User: The target is a putative zinc ribbon domain-containing protein from Flavobacteriaceae.

Target sequence: METIRTSKFCQSCGMPMKKDPQHGGLNKDGTKSADYCSYCYVNGEFTFKGNAKEMQAFCKEKMIEQGSSKFLAWLFTRSIPWLSRWRTKGK

Starting antibody Fv, numbered sequentially along each chain: VH: QVQLQESGPGLVKPSETLSLTCTVSGGSISGAALSWIRQPPGKGLEWIGYILNGEYTNYNPSLKSRVTISVDTSKKQFSLKLSSVTAADTAVYYCARDTPLAFLGVSEIWGQGTMVTVSS VL: QSALTQPASVSGSPGQSITISCTGTSSDVGDDYSVSWYQQHPGKAPKFMIYDDSTRASGVSNRFSGSKSGNTASLTISGLQAEDEADYYCSSYTSSDNDAFGGGTKLTVL

In silico complex, binder last:
């Protein structure tokens, strides 16, 4: 069984990496990111420029738009600030 | 809930610029991939391009020289401009919004489509 | 320029299973590229059915399943019903600017 990715969830927005249609964001060298989805990471740059709190609010909003209750949206997104993009700057 | 609606002139003269707007209601366009797709009458779907988070564009190479996609976040709208149109650009034009969902997957929502005819 | 090849038409009788193929190159359909499937009834916008080769979109019946082997993706519809009669499109994203739809397959339910 090949393992190409090290993260199960996008370390910026929390979406499952396996379900990303483009199989990861694009690094500057043209390779696929192991940690960030294609919605969050293009050509080595993050598309979302806000802070962790703003990302959390965005993710919650999208879940509510999809029909999740406010409680479930809060529950699923409470871990966003702990994703590695927001806890530890990449070096 | 979230709905997308295309609007713009249904008739465009040859050599002019086709200009369409997609309005998003019941949600926002922030952080999304916002796409335009077209379908000539009786034919298949053709991807035109998208703009990601209002900044990062990707256009179909066959159309790239004539296409501009832009976003007005405050109006919850994004637009398509296709220059120098010919009869070959006659099609139903669709807009779509594609967003990641934390821990769940992907959501993709399409508009109803609007017919644009290129004719003298 | 990505050319995803689909059969022009397929047919089946109610209750049967049918499979629609989508064939491309390794840079279109291979292990690193995901395939989506759309259903379009006449006069309607396409409906997002399957993404990431086999993941059903919300609300899509488990009669619809997707798979991929080599450079061919497949949509299988089991327990065929009259309302399944529609056009079906595959699509793929690549690392280049070559997003593409297949040519479409008309499914007729006999």
């Amino acid at each position: 069984m090949e393992t190409i990715r090290t993260s199960k969830f996008c370390q910026s927005c929390g979406m499952p990496m396996k379900k990303d249609p483009q199989h990861g964001g694009l690094n500057k060298d043209g390779t696929k990111s192991a940690d960030y989805c294609s919605y969050c990471y293009v050509n080595g740059e993050f598309t979302f420029k806000g802070n962790a709190k703003e990302m959390q609010a965005f993710c919650k909003e999208k879940m509510i738009e999809q029909g999740s209750s406010k409680f479930l949206a809060w529950l699923f997104t409470r871990s966003i600030p702990w994703l590695s993009r927001w806890r530890t700057k990449g070096k | 809930q979230v709905q997308l609606q295309e609007s713009g002139p249904g008739l465009v003269k040859p050599s002019e610029t086709l200009s369409l707007t997609c309005t998003v209601s019941g949600g926002s366009i922030s952080g999304a991939a916002l796409s335009w797709i077209r379908q000539p009458p009786g034919k298949g779907l053709e991807w035109i391009g998208y703009i990601l988070n209002g900044e990062y564009t990707n256009y179909n190479p066959s159309l790239k020289s004539r296409v501009t996609i832009s976003v007005d976040t405050s109006k919850k709208q994004f637009s398509l401009k296709l220059s120098s149109v010919t009869a070959a650009d006659t099609a139903v034009y669709y807009c779509a919004r594609d967003t990641p969902l934390a821990f769940l997957g992907v959501s993709e929502i399409w508009g109803q489509g609007t017919m644009v005819t290129v004719s003298s | 320029q990505s050319a995803l090849t689909q059969p022009a038409s397929v047919s089946g009788s109610p209750g049967q299973s049918i499979t629609i193929s989508c064939t491309g190159t390794s840079s279109d359909v291979g292990d690193d590229y995901s395939v989506s499937w759309y259903q379009q009834h006449p006069g309607k916008a396409p409906k997002f059915m399957i993404y990431d080769d086999s993941t059903r979109a919300s609300g899509v019946s488990n009669r619809f399943s997707g798979s991929k082997s080599g450079n061919t993706a497949s949509l299988t519809i089991s327990g065929l019903q009259a309302e399944d009669e529609a056009d079906y499109y595959c699509s793929s994203y690549t690392s280049s600017d070559n997003d593409a739809f297949g040519g479409g397959t008309k499914l007729t339910v006999l």

All structures and binding outcomes here are predictions, with nothing measured.

What does the first trial, VH A102P/F103L in CDR-H3, do?

Expert: Predicted affinity falls. Proline keeps target C59 and adds M63, but leucine loses the phenylalanine's packing against target G14 and I80, retaining F9, F76 and the backbone hydrogen bond to G14. Leucine may underfill this hydrophobic patch, though either swap could be responsible.

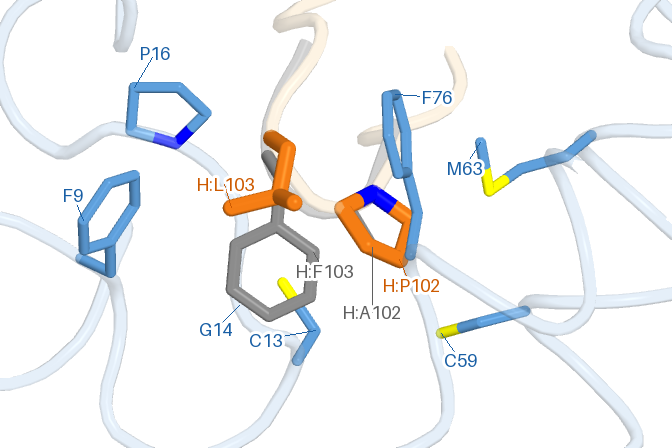
VH A102P/F103L near target F9, G14, C59 and F76, with old side chains gray, new ones orange and target residues blue. The close-ups each come from a single predicted structure, whose polar contacts are dashed; the discussion ignores those that don't recur across predictions.

User: What about VH G27A/L101K?

Expert: The calculation strongly disfavors it relative to the start. VH G27 originally grazes target E65, while VH L101 lies against target K62 and Q66. A second lysine beside K62 could be repelled, but the variant has no reliable placement to support that guess.

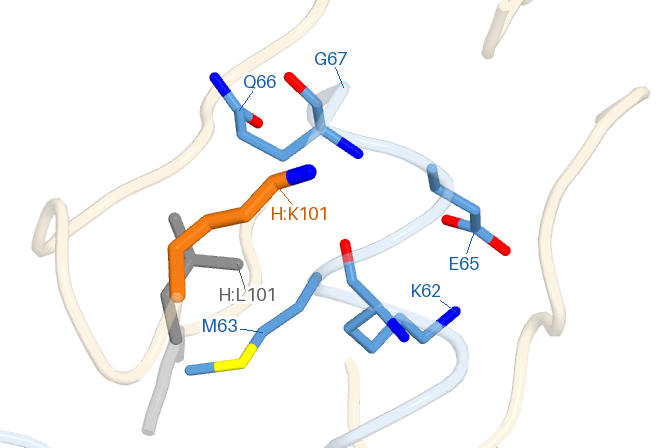
VH L101K laid onto the earlier pose, near target K62 and Q66.

User: And VH Y56T with VL S34N?

Expert: By the model, this is far less likely to bind. In the starting design, VH Y56 contacts target V42 and T47 and hydrogen-bonds to K49, while VL S34 meets target P21 and H23. The variant's position is too uncertain to show what replaces these contacts.

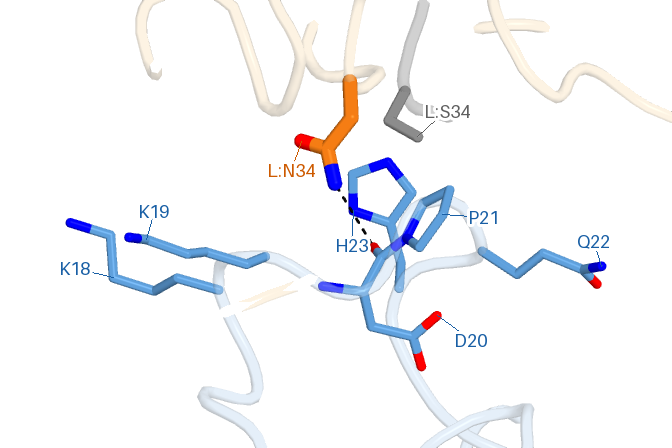
VL S34N beside target P21, Q22 and H23.

User: How does VL T55S/Y93T fare?

Expert: It is computed to be unfavorable. Both side chains shrink, leaving VL S55 only brushing target K19 and VL T93 almost clear of target P21 and Q22. Lost packing at either site is a plausible cause.

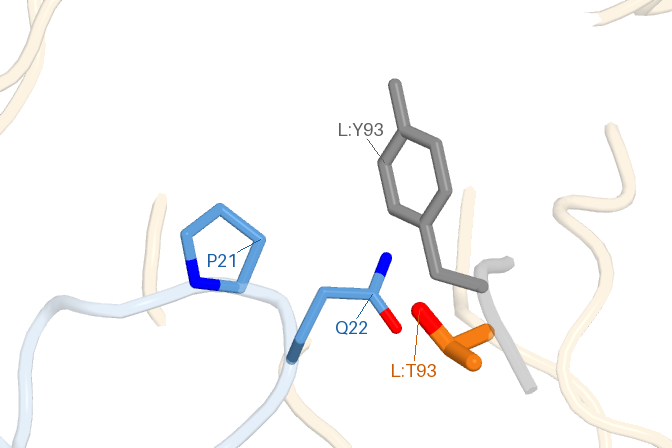
VL Y93T beside target P21 and Q22.

User: What happens with VH I29L?

Expert: Predicted affinity is about unchanged, so the start remains the best design so far. Neither side chain at this CDR-H1 position makes lasting contact with the target.

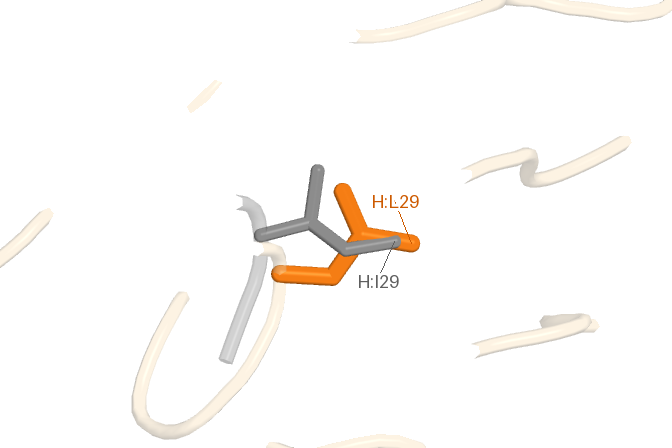
VH I29L, with no target residue close enough to draw.

User: And VH A33Y, in the same loop?

Expert: Predicted affinity rises, making this the best design so far. Alanine scarcely reaches target Y39, whereas tyrosine rests against S38 and Y39 and hydrogen-bonds to S38. Its ring probably fills unused space while offering a polar partner.

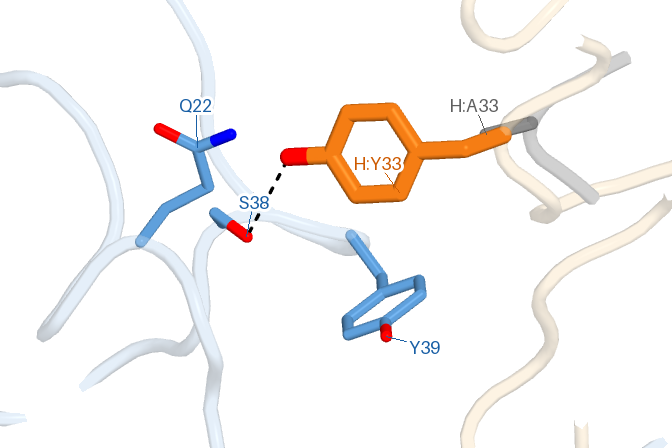
VH A33Y with target Q22, S38 and Y39.

User: Building on that, what does VH Y56H do?

Expert: The calculation is indifferent, and tyrosine stays. Both rings lie against target V42, suggesting that either can supply this CDR-H2 contact.

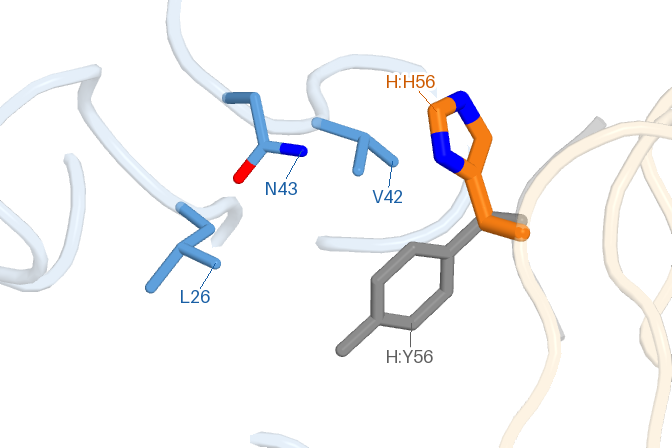
VH Y56H near target L26, V42 and N43.

User: What about VL D99K in CDR-L3?

Expert: This swap is favored by the calculation and carried forward. Neither residue contacts the target steadily, but VL D97 gains a salt bridge to target K32 and VH Y50 a hydrogen bond to target Q22, while contacts with target F76 and K19 are lost. The charge reversal may act indirectly, by resettling nearby loops.

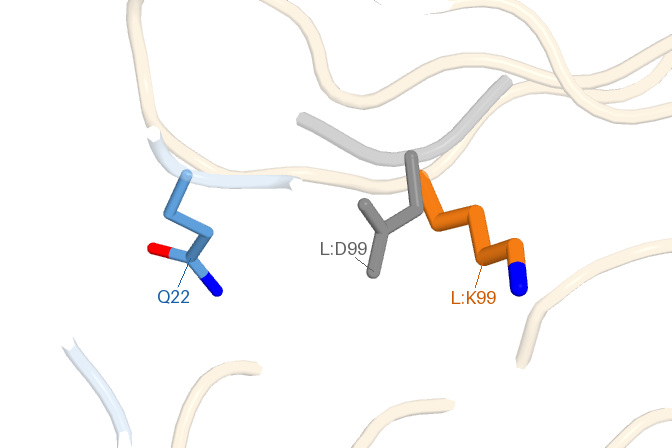
VL D99K near target Q22.

User: Does VH S30T change anything?

Expert: It is about as likely to bind, by the model, and is not kept. Serine and threonine both merely skim target F58 and K62, so the added methyl seems to have little to engage.

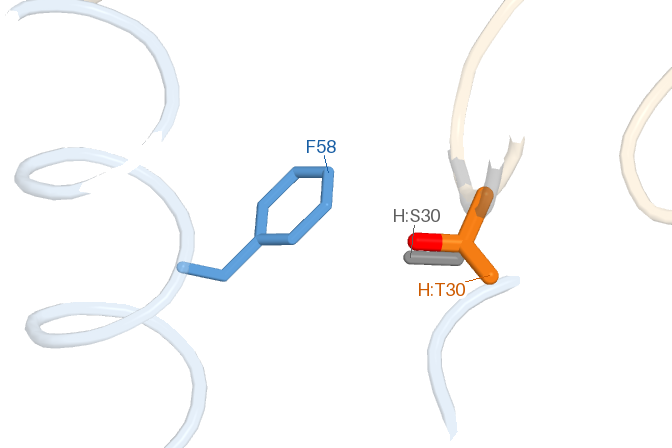
VH S30T near target F58.

User: How about VH F103S?

Expert: Predicted affinity falls. Phenylalanine nestles among target F9, G14, F76 and I80 and makes a backbone hydrogen bond with G14. Serine loses that bond and keeps only glancing contacts, so this patch appears to need a large hydrophobic group.

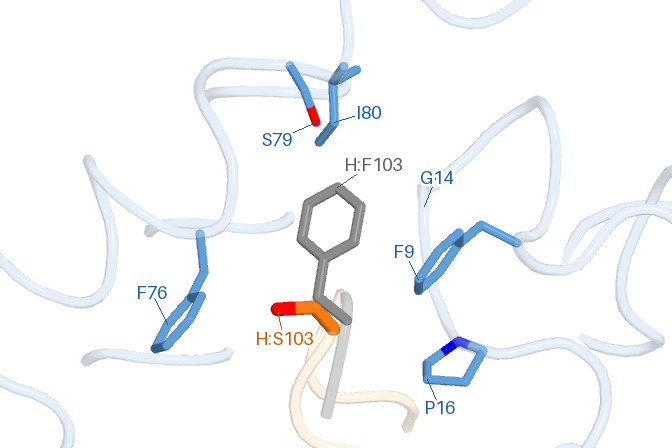
VH F103S among target F9, G14, F76 and I80.

User: What comes of VH P100V?

Expert: It is computed to be highly unfavorable. Valine touches target C13, M15 and Y39 just as proline does, but the hydrogen bonds from VH F103 to target G14 and from VH Y33 to target S38 disappear. Proline's constrained backbone may hold CDR-H3 in shape.

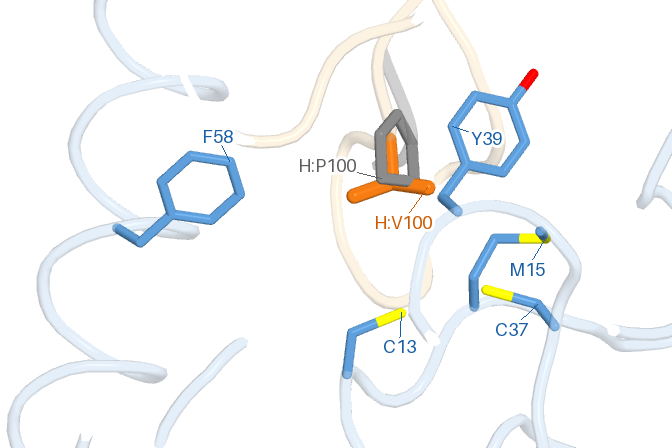
VH P100V beside target C13, M15 and Y39.

User: And VH T99W with VL T55W?

Expert: The calculation disfavors the pair. VH W99 packs against target K62 and E65, where threonine makes little contact, and VL W55 keeps the contact with target K19. However, VH S28 loses its backbone hydrogen bond to target K62 and VH F103 leaves target I80, so the added bulk may displace neighbors.

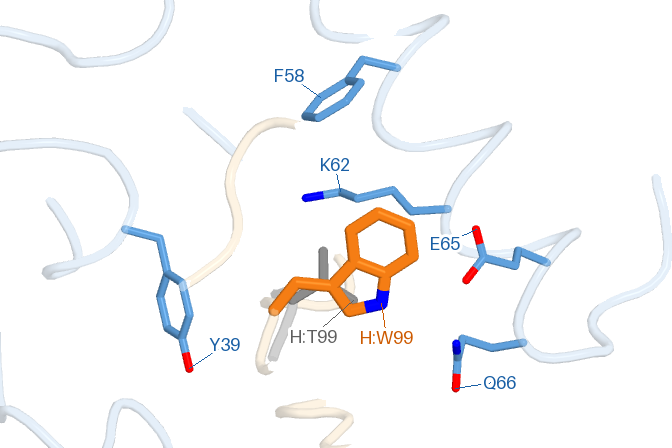
VH T99W near target F58, K62 and E65.

User: What does VH G31R/L52N do?

Expert: Predicted affinity falls sharply. Unlike glycine, arginine packs among target C13, F48, M55 and F58, a largely nonpolar setting that may suit its charge poorly. Asparagine trades leucine's contact with target Y39 for a hydrogen bond to the S38 backbone, and CDR-H2 loses contacts with target T47. The trial does not separate the two swaps.

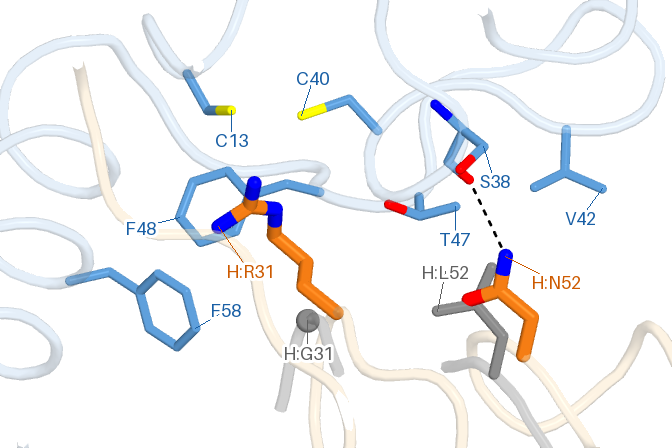
VH G31R/L52N near target C13, S38, F48 and F58.

User: How does VL Y33F/S34G in CDR-L1 fare?

Expert: It is more likely to bind, by the model, and becomes the best design so far. The old residues only brush the target, whereas VL F33 rests on target Q22 and VL G34 forms a backbone hydrogen bond with target P21. VL D31 and D52 gain hydrogen bonds to target H23, although the contacts that arrive with VL D99K are lost. Glycine may let the loop approach closer, but neither swap is tested alone.

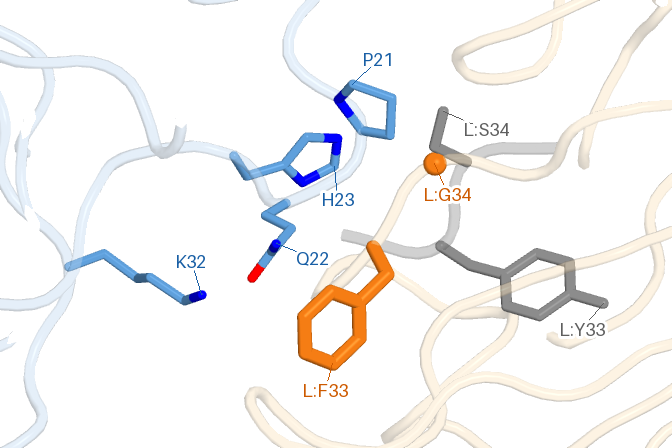
VL Y33F/S34G beside target P21, Q22 and H23.

User: What about VH D98E with VL D97Y?

Expert: The pair is computed to be roughly neutral and is not kept. Glutamate preserves aspartate's hydrogen bond and packing with target Y39. VL Y97 newly reaches target Q22 and L26, and the contacts do not explain why this brings no gain.

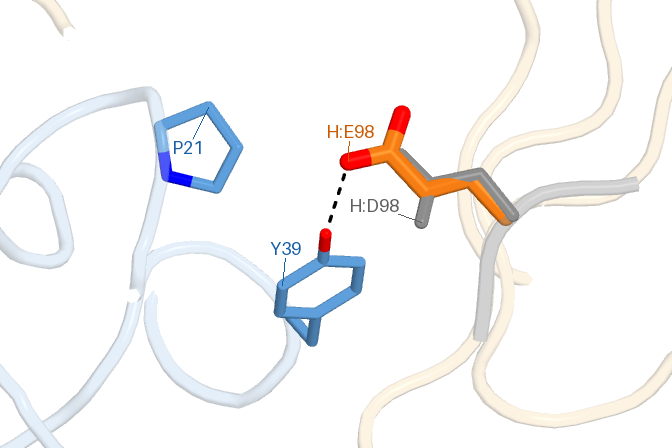
VH D98E near target P21 and Y39.

User: And VL D52H in CDR-L2?

Expert: The model makes this less likely to bind. Aspartate lies against target K19 and hydrogen-bonds to H23; histidine instead touches K18 and H23 and bonds to the backbone of K18 and D20. Removing a negative charge near lysines may be costly, as may the accompanying loss of VH P100 packing against target C13 and M15.

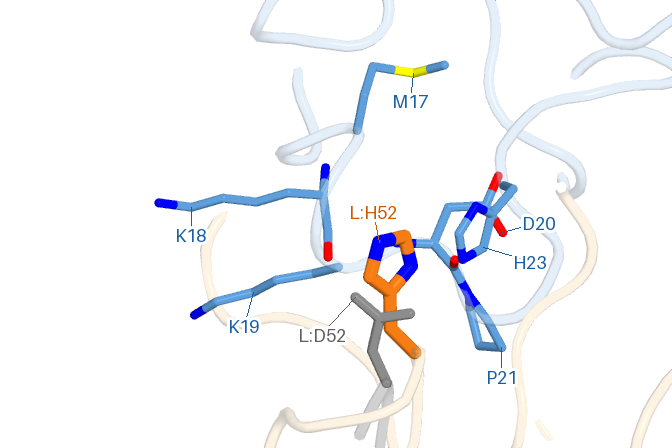
VL D52H near target K18, K19, D20 and H23.

User: What happens with VH P100I?

Expert: It is strongly disfavored by the calculation. Isoleucine keeps proline's contacts with target C13, M15, Y39 and F58, yet VH F103 loses its backbone bond to target G14 and its contact with I80. As with valine, hydrophobic bulk seems unable to replace proline's geometry.

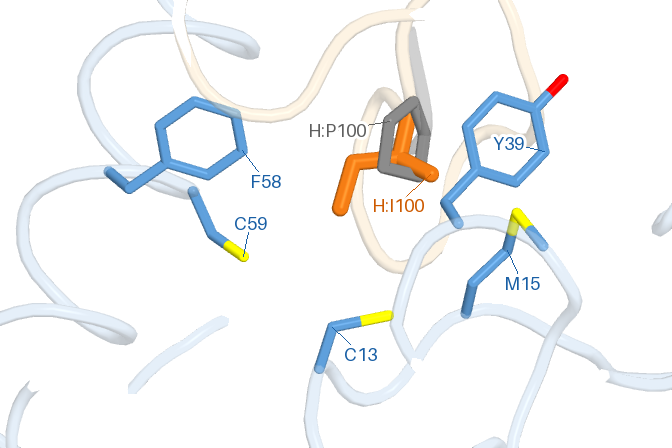
VH P100I among target C13, M15, Y39 and F58.

User: How about VH G31Y?

Expert: Predicted affinity falls. Tyrosine packs against target F58, which glycine only grazes, but VH S28 loses a hydrogen bond to target K62. A large residue here may disturb CDR-H1, which would also fit the arginine trial.

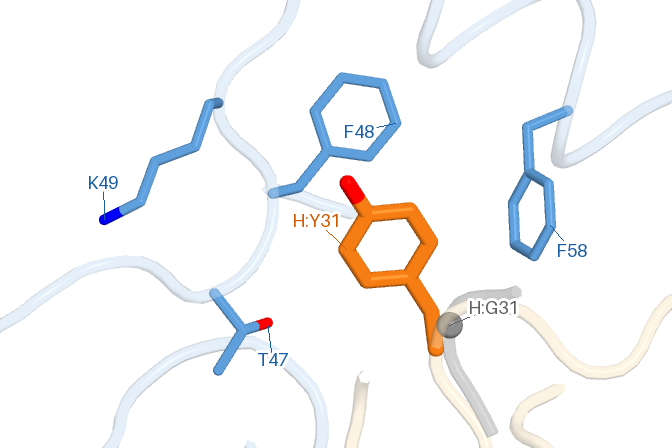
VH G31Y near target F48 and F58.

User: Which design is best overall, and what does this target want?

Expert: The best combines VH A33Y with VL Y33F/S34G/D99K. Its modelled interface is confident, and it is predicted to be far more likely to bind than the start.

Final design: VH: QVQLQESGPGLVKPSETLSLTCTVSGGSISGAYLSWIRQPPGKGLEWIGYILNGEYTNYNPSLKSRVTISVDTSKKQFSLKLSSVTAADTAVYYCARDTPLAFLGVSEIWGQGTMVTVSS VL: QSALTQPASVSGSPGQSITISCTGTSSDVGDDFGVSWYQQHPGKAPKFMIYDDSTRASGVSNRFSGSKSGNTASLTISGLQAEDEADYYCSSYTSSDNKAFGGGTKLTVL

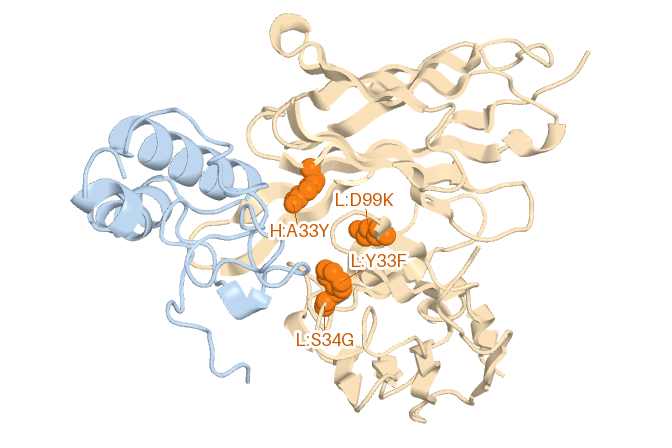
The final complex, with target pale blue, binder pale orange and side chains that differ from the start as orange spheres.

The predictions favor a CDR-H3 with proline at VH 100 against target C13, M15 and Y39, and phenylalanine at VH 103 among target F9, F76 and I80, its backbone bonded to G14. Around target Y39, they favor tyrosine at VH 33 and accept either acidic residue at VH 98. Along target K19 to H23, they favor the VL F33 and G34 pair and aspartate at VL 52, with lysine at VL 99 apparently helping indirectly.

Leucines at VH 52 and 101 and tyrosine at VL 93 look worth keeping, though that evidence comes from paired swaps. The calculation disfavors branched replacements for VH P100, smaller residues at VH 103 and bulk at VH 31. Extra contacts often fail to raise predicted affinity when existing hydrogen bonds or packing give way.